# Antibody mutations against a Rhodococcus monooxygenase

A tryptophan on a helix marks this site on the antibiotic biosynthesis monooxygenase from Rhodococcus. Hydrophobic residues lie nearby, with lysines and aspartates around them. The binder is an antibody Fv, numbered sequentially along each chain. All structures and binding outcomes here come from computation, and none is measured.

Target sequence: MIYEHAHITIDTDKRTDFEETFAWAKKYLLDANGGKTVELVRSIDHSGHYLLRVGWDSVEDHTVVFASSTNGKLLAAAIGDFFTETPYVVHFEETVV

Starting design: VH: EVQLQQSGAELVKAGASVKLSCPASGLTSPNRRMHWVKQRPEQGLEWIGRINPYSGSTKFDPKFQGKATITADTSSNTAYLQLSSLTSEDTAVYYCAREHEFLLLYWGQGTTLTVSS VL: DIQMTQSSSSFSVSLGDRVTITCKATEDIDLLLAWYQQKPGSAPRLLISGASERETGVPSRFSGSGSGKDYTLSITSLQTEDVATYYCQQYLSTPFTFGGGTKLEIK

At the start, heavy-chain Phe102 rests against the target's Trp24, Tyr28, Leu74, Ala77 and Ala78, while heavy-chain Glu101 pairs with target Lys27. CDR-H1 and CDR-H2 reach target Asp17 and Asp81, and the light chain meets target Thr70 and Leu74. Each variant is made from the current lead, the best design so far, and compared with it.

## Heavy-chain P30L

Does P30L damage binding to the target?

Result: It doesn't; predicted binding is stable. Pro30 in CDR-H1 only grazes target Asp17, and leucine finds no lasting contact, so little seems to be at stake. The starting design remains the lead.

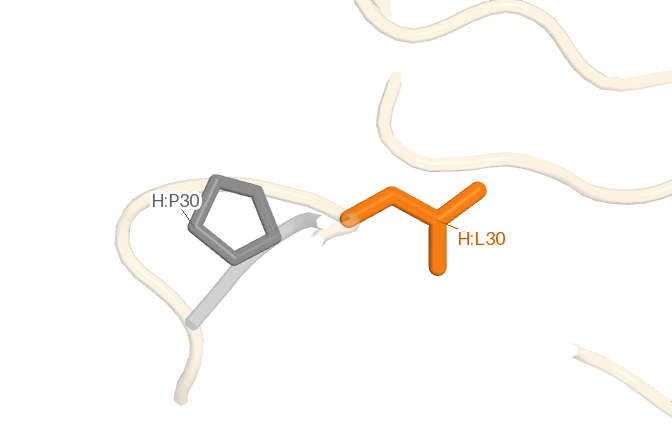
Heavy-chain P30L, with the old binder laid onto the new pose, the old side chain gray and the new one orange; target residues, blue elsewhere, are too distant to be drawn. Only one of the repeated predictions is pictured each time, with dashes for its possible hydrogen bonds; a bond that most other predictions lack is treated as absent in the text.

## Heavy-chain R33V

Is the R33V variant a stronger binder than the current lead?

Result: No, it is predicted to be weaker. Arg33 in CDR-H1 hydrogen-bonds to the backbone of target Ala77, which valine's short, nonpolar side chain cannot do. That loss is a plausible cause, though the variant's pose is too uncertain to confirm it. Arg33 stays.

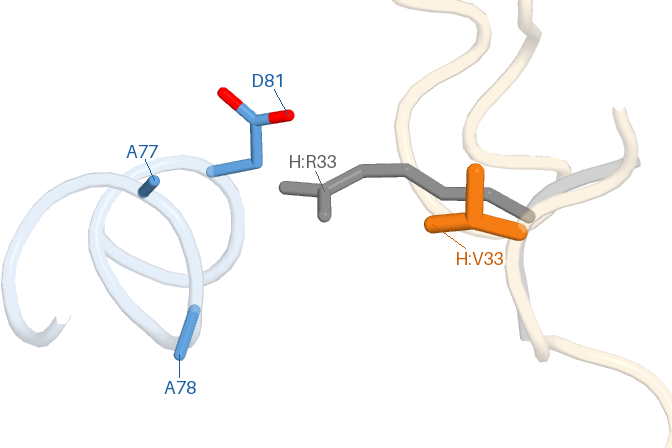
Heavy-chain R33V with target Ala77, Ala78 and Asp81.

## Heavy-chain R33W

How does R33W affect the thermodynamic favourability of binding?

Result: It goes down sharply in the prediction. Tryptophan is large, but its rigid ring is probably a poor substitute for the flexible, charged arginine that reaches target Ala77. The pose is again unreliable, and the mutation is dropped.

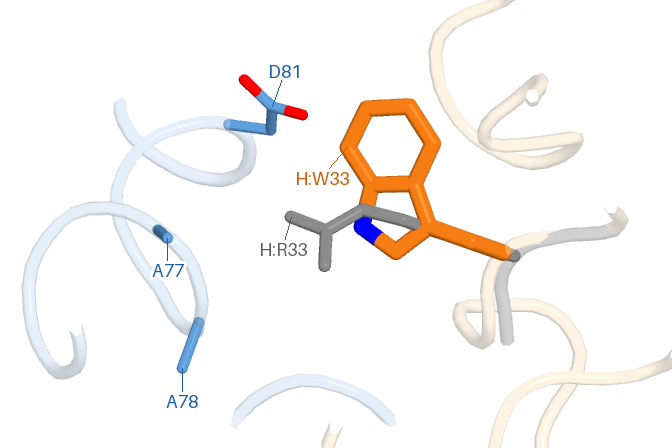
Heavy-chain R33W laid onto the earlier design's pose, with target Ala77, Ala78 and Asp81.

## Heavy-chain Y54S

Is binding to the target worse or better with Y54S?

Result: Better, as modelled. Tyr54 in CDR-H2 lies against target Lys14 and Phe82, with a backbone hydrogen bond to Lys14. Serine instead touches target Asp17 and hydrogen-bonds to it. Heavy-chain Asn31 also gains a hydrogen bond to the Asp17 backbone, and heavy-chain Ser57 gains one to target Asp81. Removing the ring may let both loops settle closer. This variant becomes the lead.

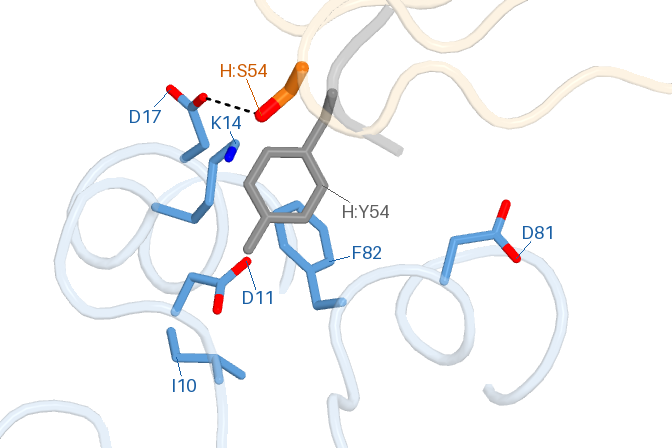
Heavy-chain Y54S with target residues including Lys14, Asp17, Asp81 and Phe82.

## Light-chain S93E

Is binding to the target diminished in the S93E variant?

Result: No; predicted binding is enhanced. Ser93 in CDR-L3 has no persistent contact, whereas the longer, negatively charged glutamate forms a salt bridge with target Lys73. This new charge pair likely explains the gain, and S93E joins the lead.

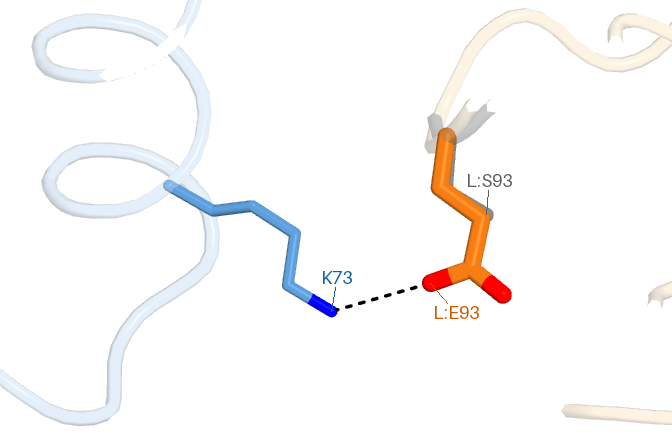
Light-chain S93E with target Lys73.

## Heavy-chain S55T

Does S55T damage binding to the target?

Result: It doesn't; computed binding improves. Ser55 in CDR-H2 just brushes target Asp81. Threonine hydrogen-bonds to Asp81 and sits against both it and Phe82, suggesting that a hydroxyl with an added methyl suits this partly polar, partly aromatic spot. Heavy-chain Arg33 also gains a hydrogen bond to the target's Ala78 backbone, and heavy-chain Ser54 now meets Phe82. S55T is carried forward.

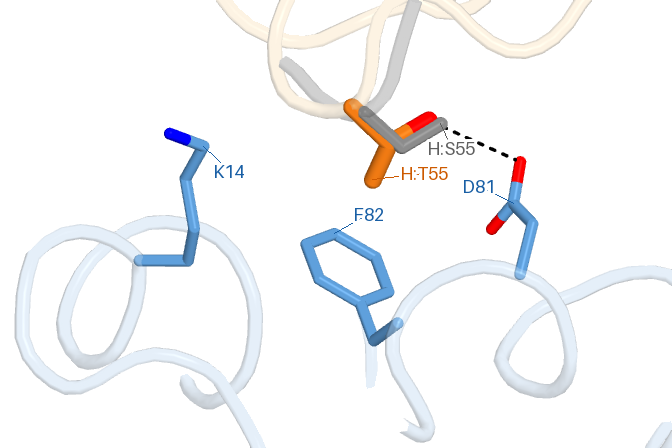
Heavy-chain S55T with target Lys14, Asp81 and Phe82.

## Light-chain Y91F

Is the Y91F variant a stronger binder than the current lead?

Result: No, it is expected to be weaker. At this CDR-L3 position both rings make only glancing contact with target Leu74, so the contacts do not explain the loss. The missing hydroxyl might matter within the antibody itself. Tyr91 stays.

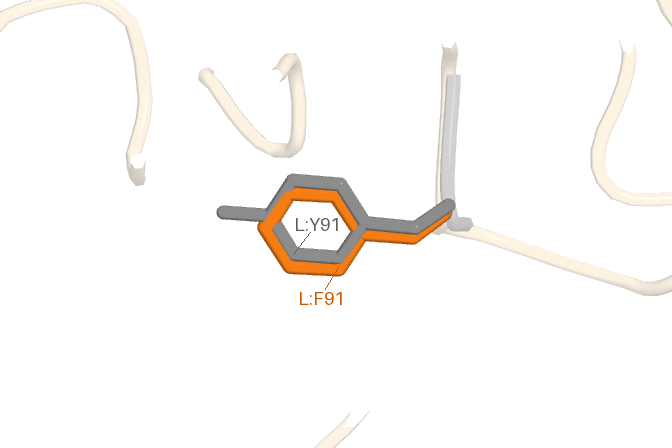
Heavy-atom close-up of light-chain Y91F, with no target residue near enough to be drawn.

## Heavy-chain E101D

How does E101D affect the thermodynamic favourability of binding?

Result: It goes down in the prediction. Like Glu101 in CDR-H3, aspartate touches target Trp24 and forms a salt bridge with Lys27. However, heavy-chain Arg32 now meets Trp24, and heavy-chain Arg33 loses its bond to target Ala78. The shorter side chain may keep its charge pair only by shifting the interface. Glu101 is retained.

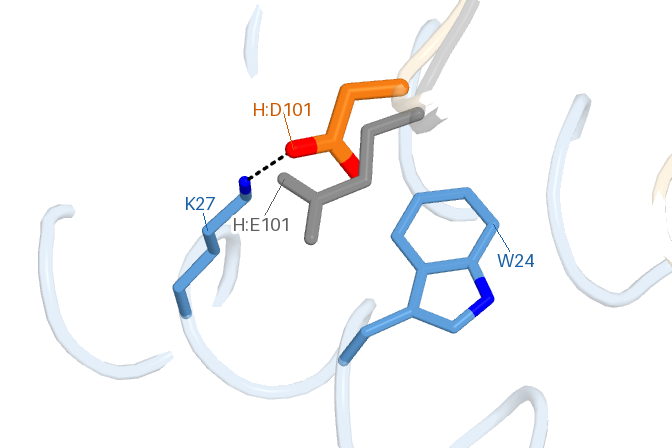
Heavy-chain E101D with target Trp24 and Lys27.

## Heavy-chain R33A

Is binding to the target worse or better with R33A?

Result: Worse, by prediction. In the current lead, Arg33 hydrogen-bonds to the backbones of target Ala77 and Ala78 and forms a salt bridge with Asp81. Alanine keeps none of this, and a new contact between light-chain Leu92 and target Thr70 does not compensate. With valine and tryptophan also unfavourable, arginine's reach and charge appear to matter, and it stays.

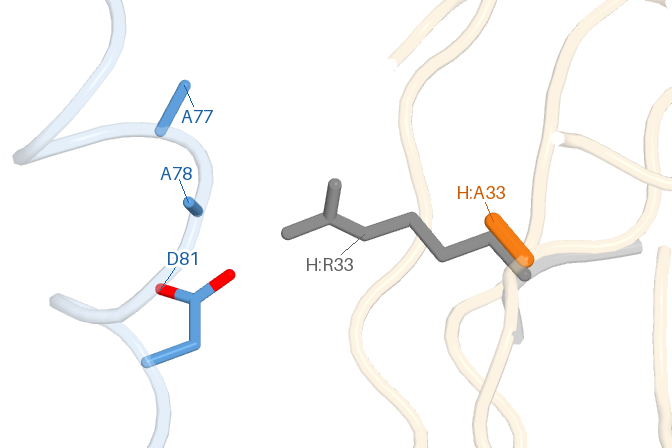
Heavy-chain R33A with target Ala77, Ala78 and Asp81.

## Heavy-chain S54F

Is binding to the target diminished in the S54F variant?

Result: Yes, predicted binding is greatly diminished. Phenylalanine touches target Lys14, Asp17 and Phe82 but gives up serine's hydrogen bond to Asp17. Heavy-chain Asn31 loses its bonds to the Asp17 backbone and target Thr21, and heavy-chain Arg33 its bond to target Ala78. As with the original tyrosine, a ring here seems to hold CDR-H1 away from its partners. Ser54 stays.

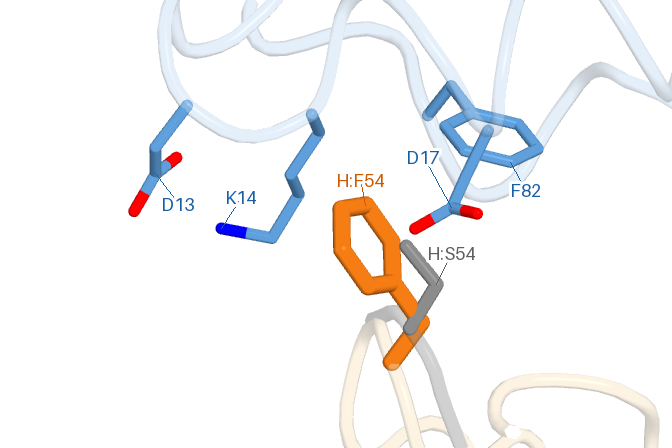
Heavy-chain S54F with target Asp13, Lys14, Asp17 and Phe82.

## Light-chain L92Y

Does L92Y damage binding to the target?

Result: It doesn't; modelled binding holds steady. Leucine and tyrosine at this CDR-L3 position both lean on target Lys73, so the ring seems to add little. The bond from heavy-chain Arg33 to target Ala78 disappears without evident cost, a caution against blaming other losses on that bond alone. The lead is unchanged.

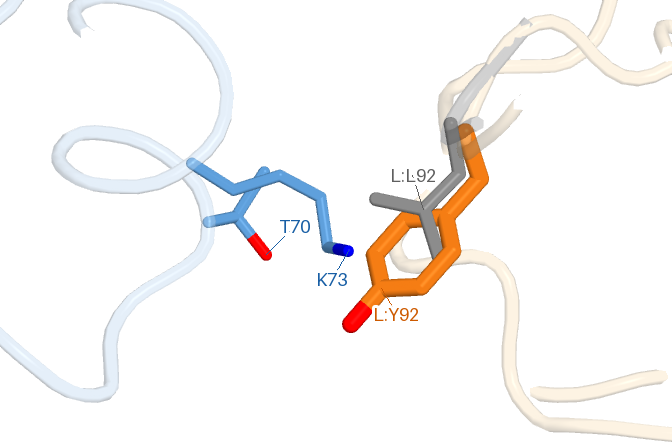
Light-chain L92Y with target Thr70 and Lys73.

## Heavy-chain S54E

Is the S54E variant a stronger binder than the current lead?

Result: No, it is predicted to be much weaker. Serine's hydrogen bond to target Asp17 gives way to two negative charges close together, which probably repel. The contact with target Phe82 goes too, as does the bond from heavy-chain Arg33 to target Ala78. Ser54 is kept.

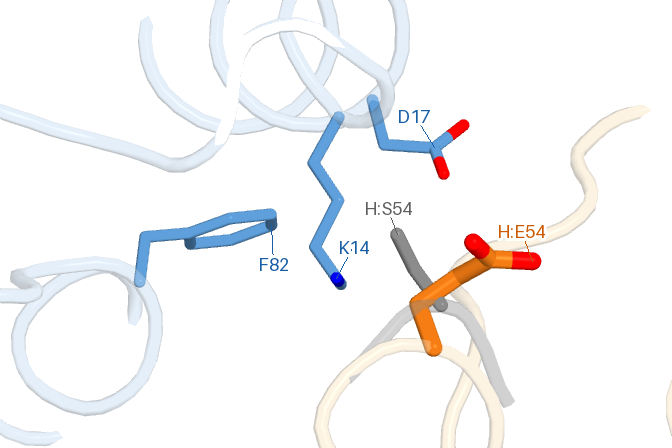
Heavy-chain S54E with target Lys14, Asp17 and Phe82.

## Heavy-chain R50T

How does R50T affect the thermodynamic favourability of binding?

Result: It is essentially unaffected in the prediction. Arg50 in CDR-H2 only skims target Ala77, and threonine makes no regular contact. Unlike heavy-chain Arg33, this arginine seems to contribute little. The mutation is not adopted.

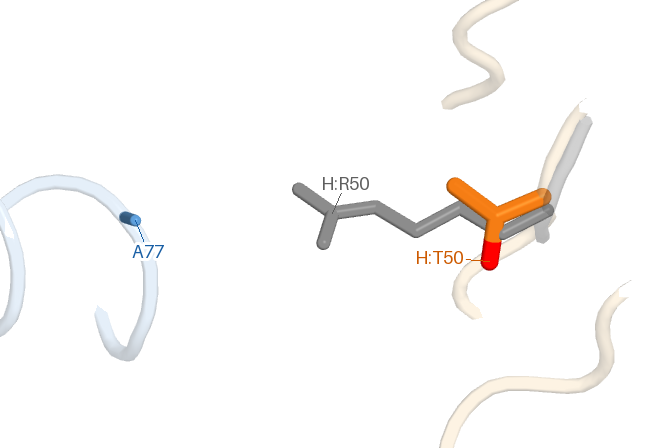
Heavy-chain R50T with target Ala77.

## Heavy-chain S57R

Is binding to the target worse or better with S57R?

Result: Neither; computed binding is about the same. Arginine keeps this CDR-H2 position's contact with target Asp81 and adds a hydrogen bond to the Phe83 backbone, while heavy-chain Arg33 loses its bond to target Ala78. No salt bridge forms from the new arginine to Asp81, so a nearby opposite charge need not bring a gain. Ser57 stays.

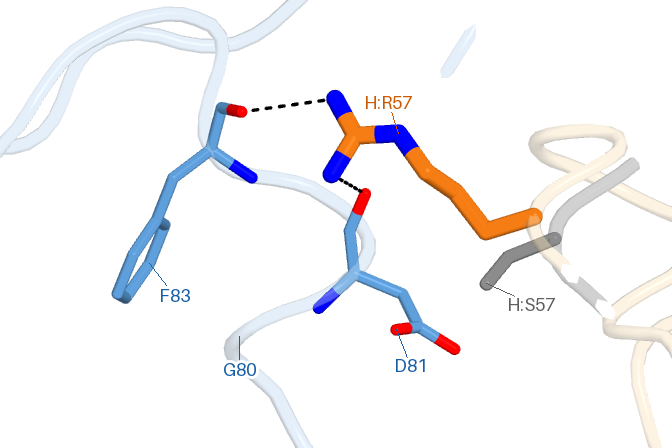
Heavy-chain S57R with target Gly80, Asp81 and Phe83.

## Heavy-chain E101I

Is binding to the target diminished in the E101I variant?

Result: Yes, it is expected to be severely diminished. Isoleucine still touches target Trp24 but cannot form the salt bridge with Lys27, the likeliest reason for the drop. Heavy-chain Arg33 and Ser54 also lose contacts with target Ala78 and Phe82, respectively. The lead keeps Glu101.

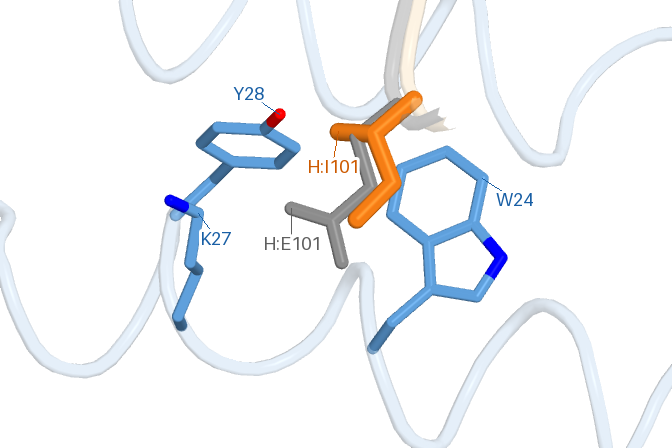
Heavy-chain E101I with target Trp24, Lys27 and Tyr28.

## Heavy-chain E101V

Does E101V damage binding to the target?

Result: It does; predicted binding suffers heavily. No trustworthy pose emerges, so valine's contacts are unknown, but it has no charge to offer target Lys27. Alongside aspartate and isoleucine, it suggests that both glutamate's charge and its length matter. The mutation is discarded.

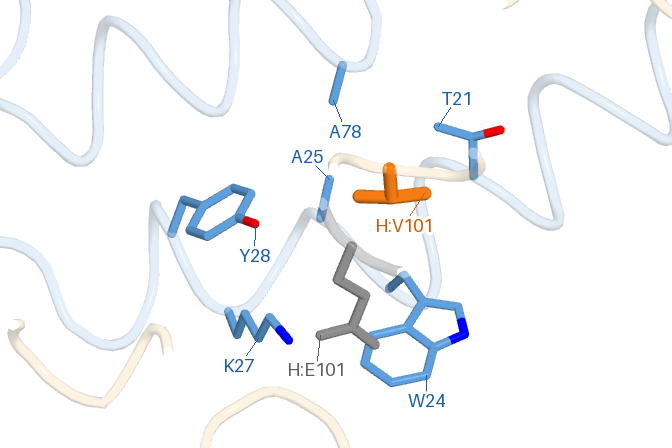
Heavy-chain E101V with target residues including Trp24, Lys27 and Tyr28.

## Heavy-chain F102L

Is the F102L variant a stronger binder than the current lead?

Result: No, it is modelled as weaker. Leucine at this CDR-H3 position still meets target Trp24, Tyr28, Leu74 and Ala77, but misses Ala78, and probably fills the hydrophobic patch less fully than the ring. Heavy-chain Asn31 trades its bonds to target Thr21 and the Asp17 backbone for one to the Asp17 side chain. Heavy-chain Arg33 loses its Ala78 bond, and heavy-chain Asn52 lies more closely against target Asp81. Phe102 stays.

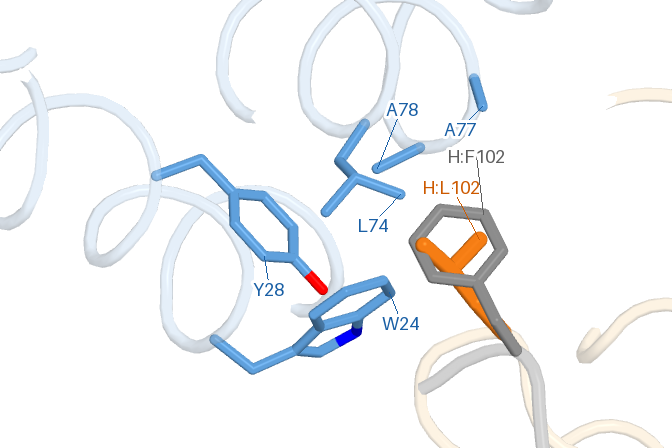
Heavy-chain F102L with target Trp24, Tyr28, Leu74, Ala77 and Ala78.

## The final design

The best design combines heavy-chain Y54S+S55T with light-chain S93E. It is predicted to bind far better than the starting design, and its interface is modelled with confidence.

Final design: VH: EVQLQQSGAELVKAGASVKLSCPASGLTSPNRRMHWVKQRPEQGLEWIGRINPSTGSTKFDPKFQGKATITADTSSNTAYLQLSSLTSEDTAVYYCAREHEFLLLYWGQGTTLTVSS VL: DIQMTQSSSSFSVSLGDRVTITCKATEDIDLLLAWYQQKPGSAPRLLISGASERETGVPSRFSGSGSGKDYTLSITSLQTEDVATYYCQQYLETPFTFGGGTKLEIK

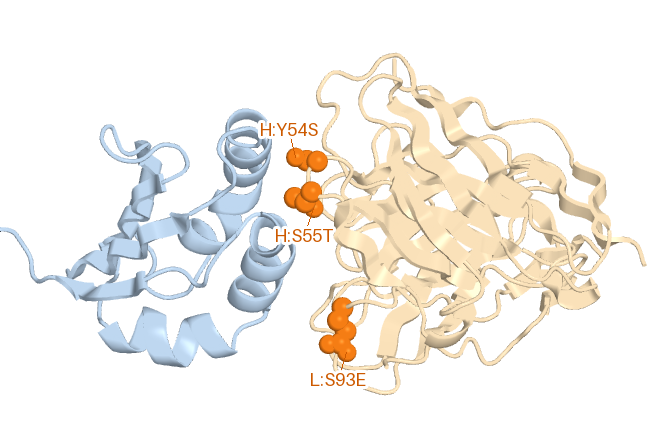
The whole final complex, with the target pale blue, the binder pale orange and the side chains that differ from the start as orange spheres.

## What this target wants from a binder

The predictions favour an aromatic anchor surrounded by well-matched polar contacts. On the heavy chain, Phe102 covers the hydrophobic patch by target Trp24 and Leu74, Glu101 reaches target Lys27, and Arg33 engages target Asp81 and the Ala77 and Ala78 backbones. Small hydroxyl side chains suit CDR-H2: serine at 54 for target Asp17, and threonine at 55 for target Asp81 and Phe82. On the light chain, the predictions favour glutamate at 93, opposite target Lys73, and keeping Tyr91.

They disfavour an aromatic ring or a negative charge at heavy-chain 54, a shorter acid or a hydrophobic residue at 101, leucine at 102, and the loss of Arg33. The substitutions tried at heavy-chain 30, 50 and 57 and at light-chain 92 make little predicted difference.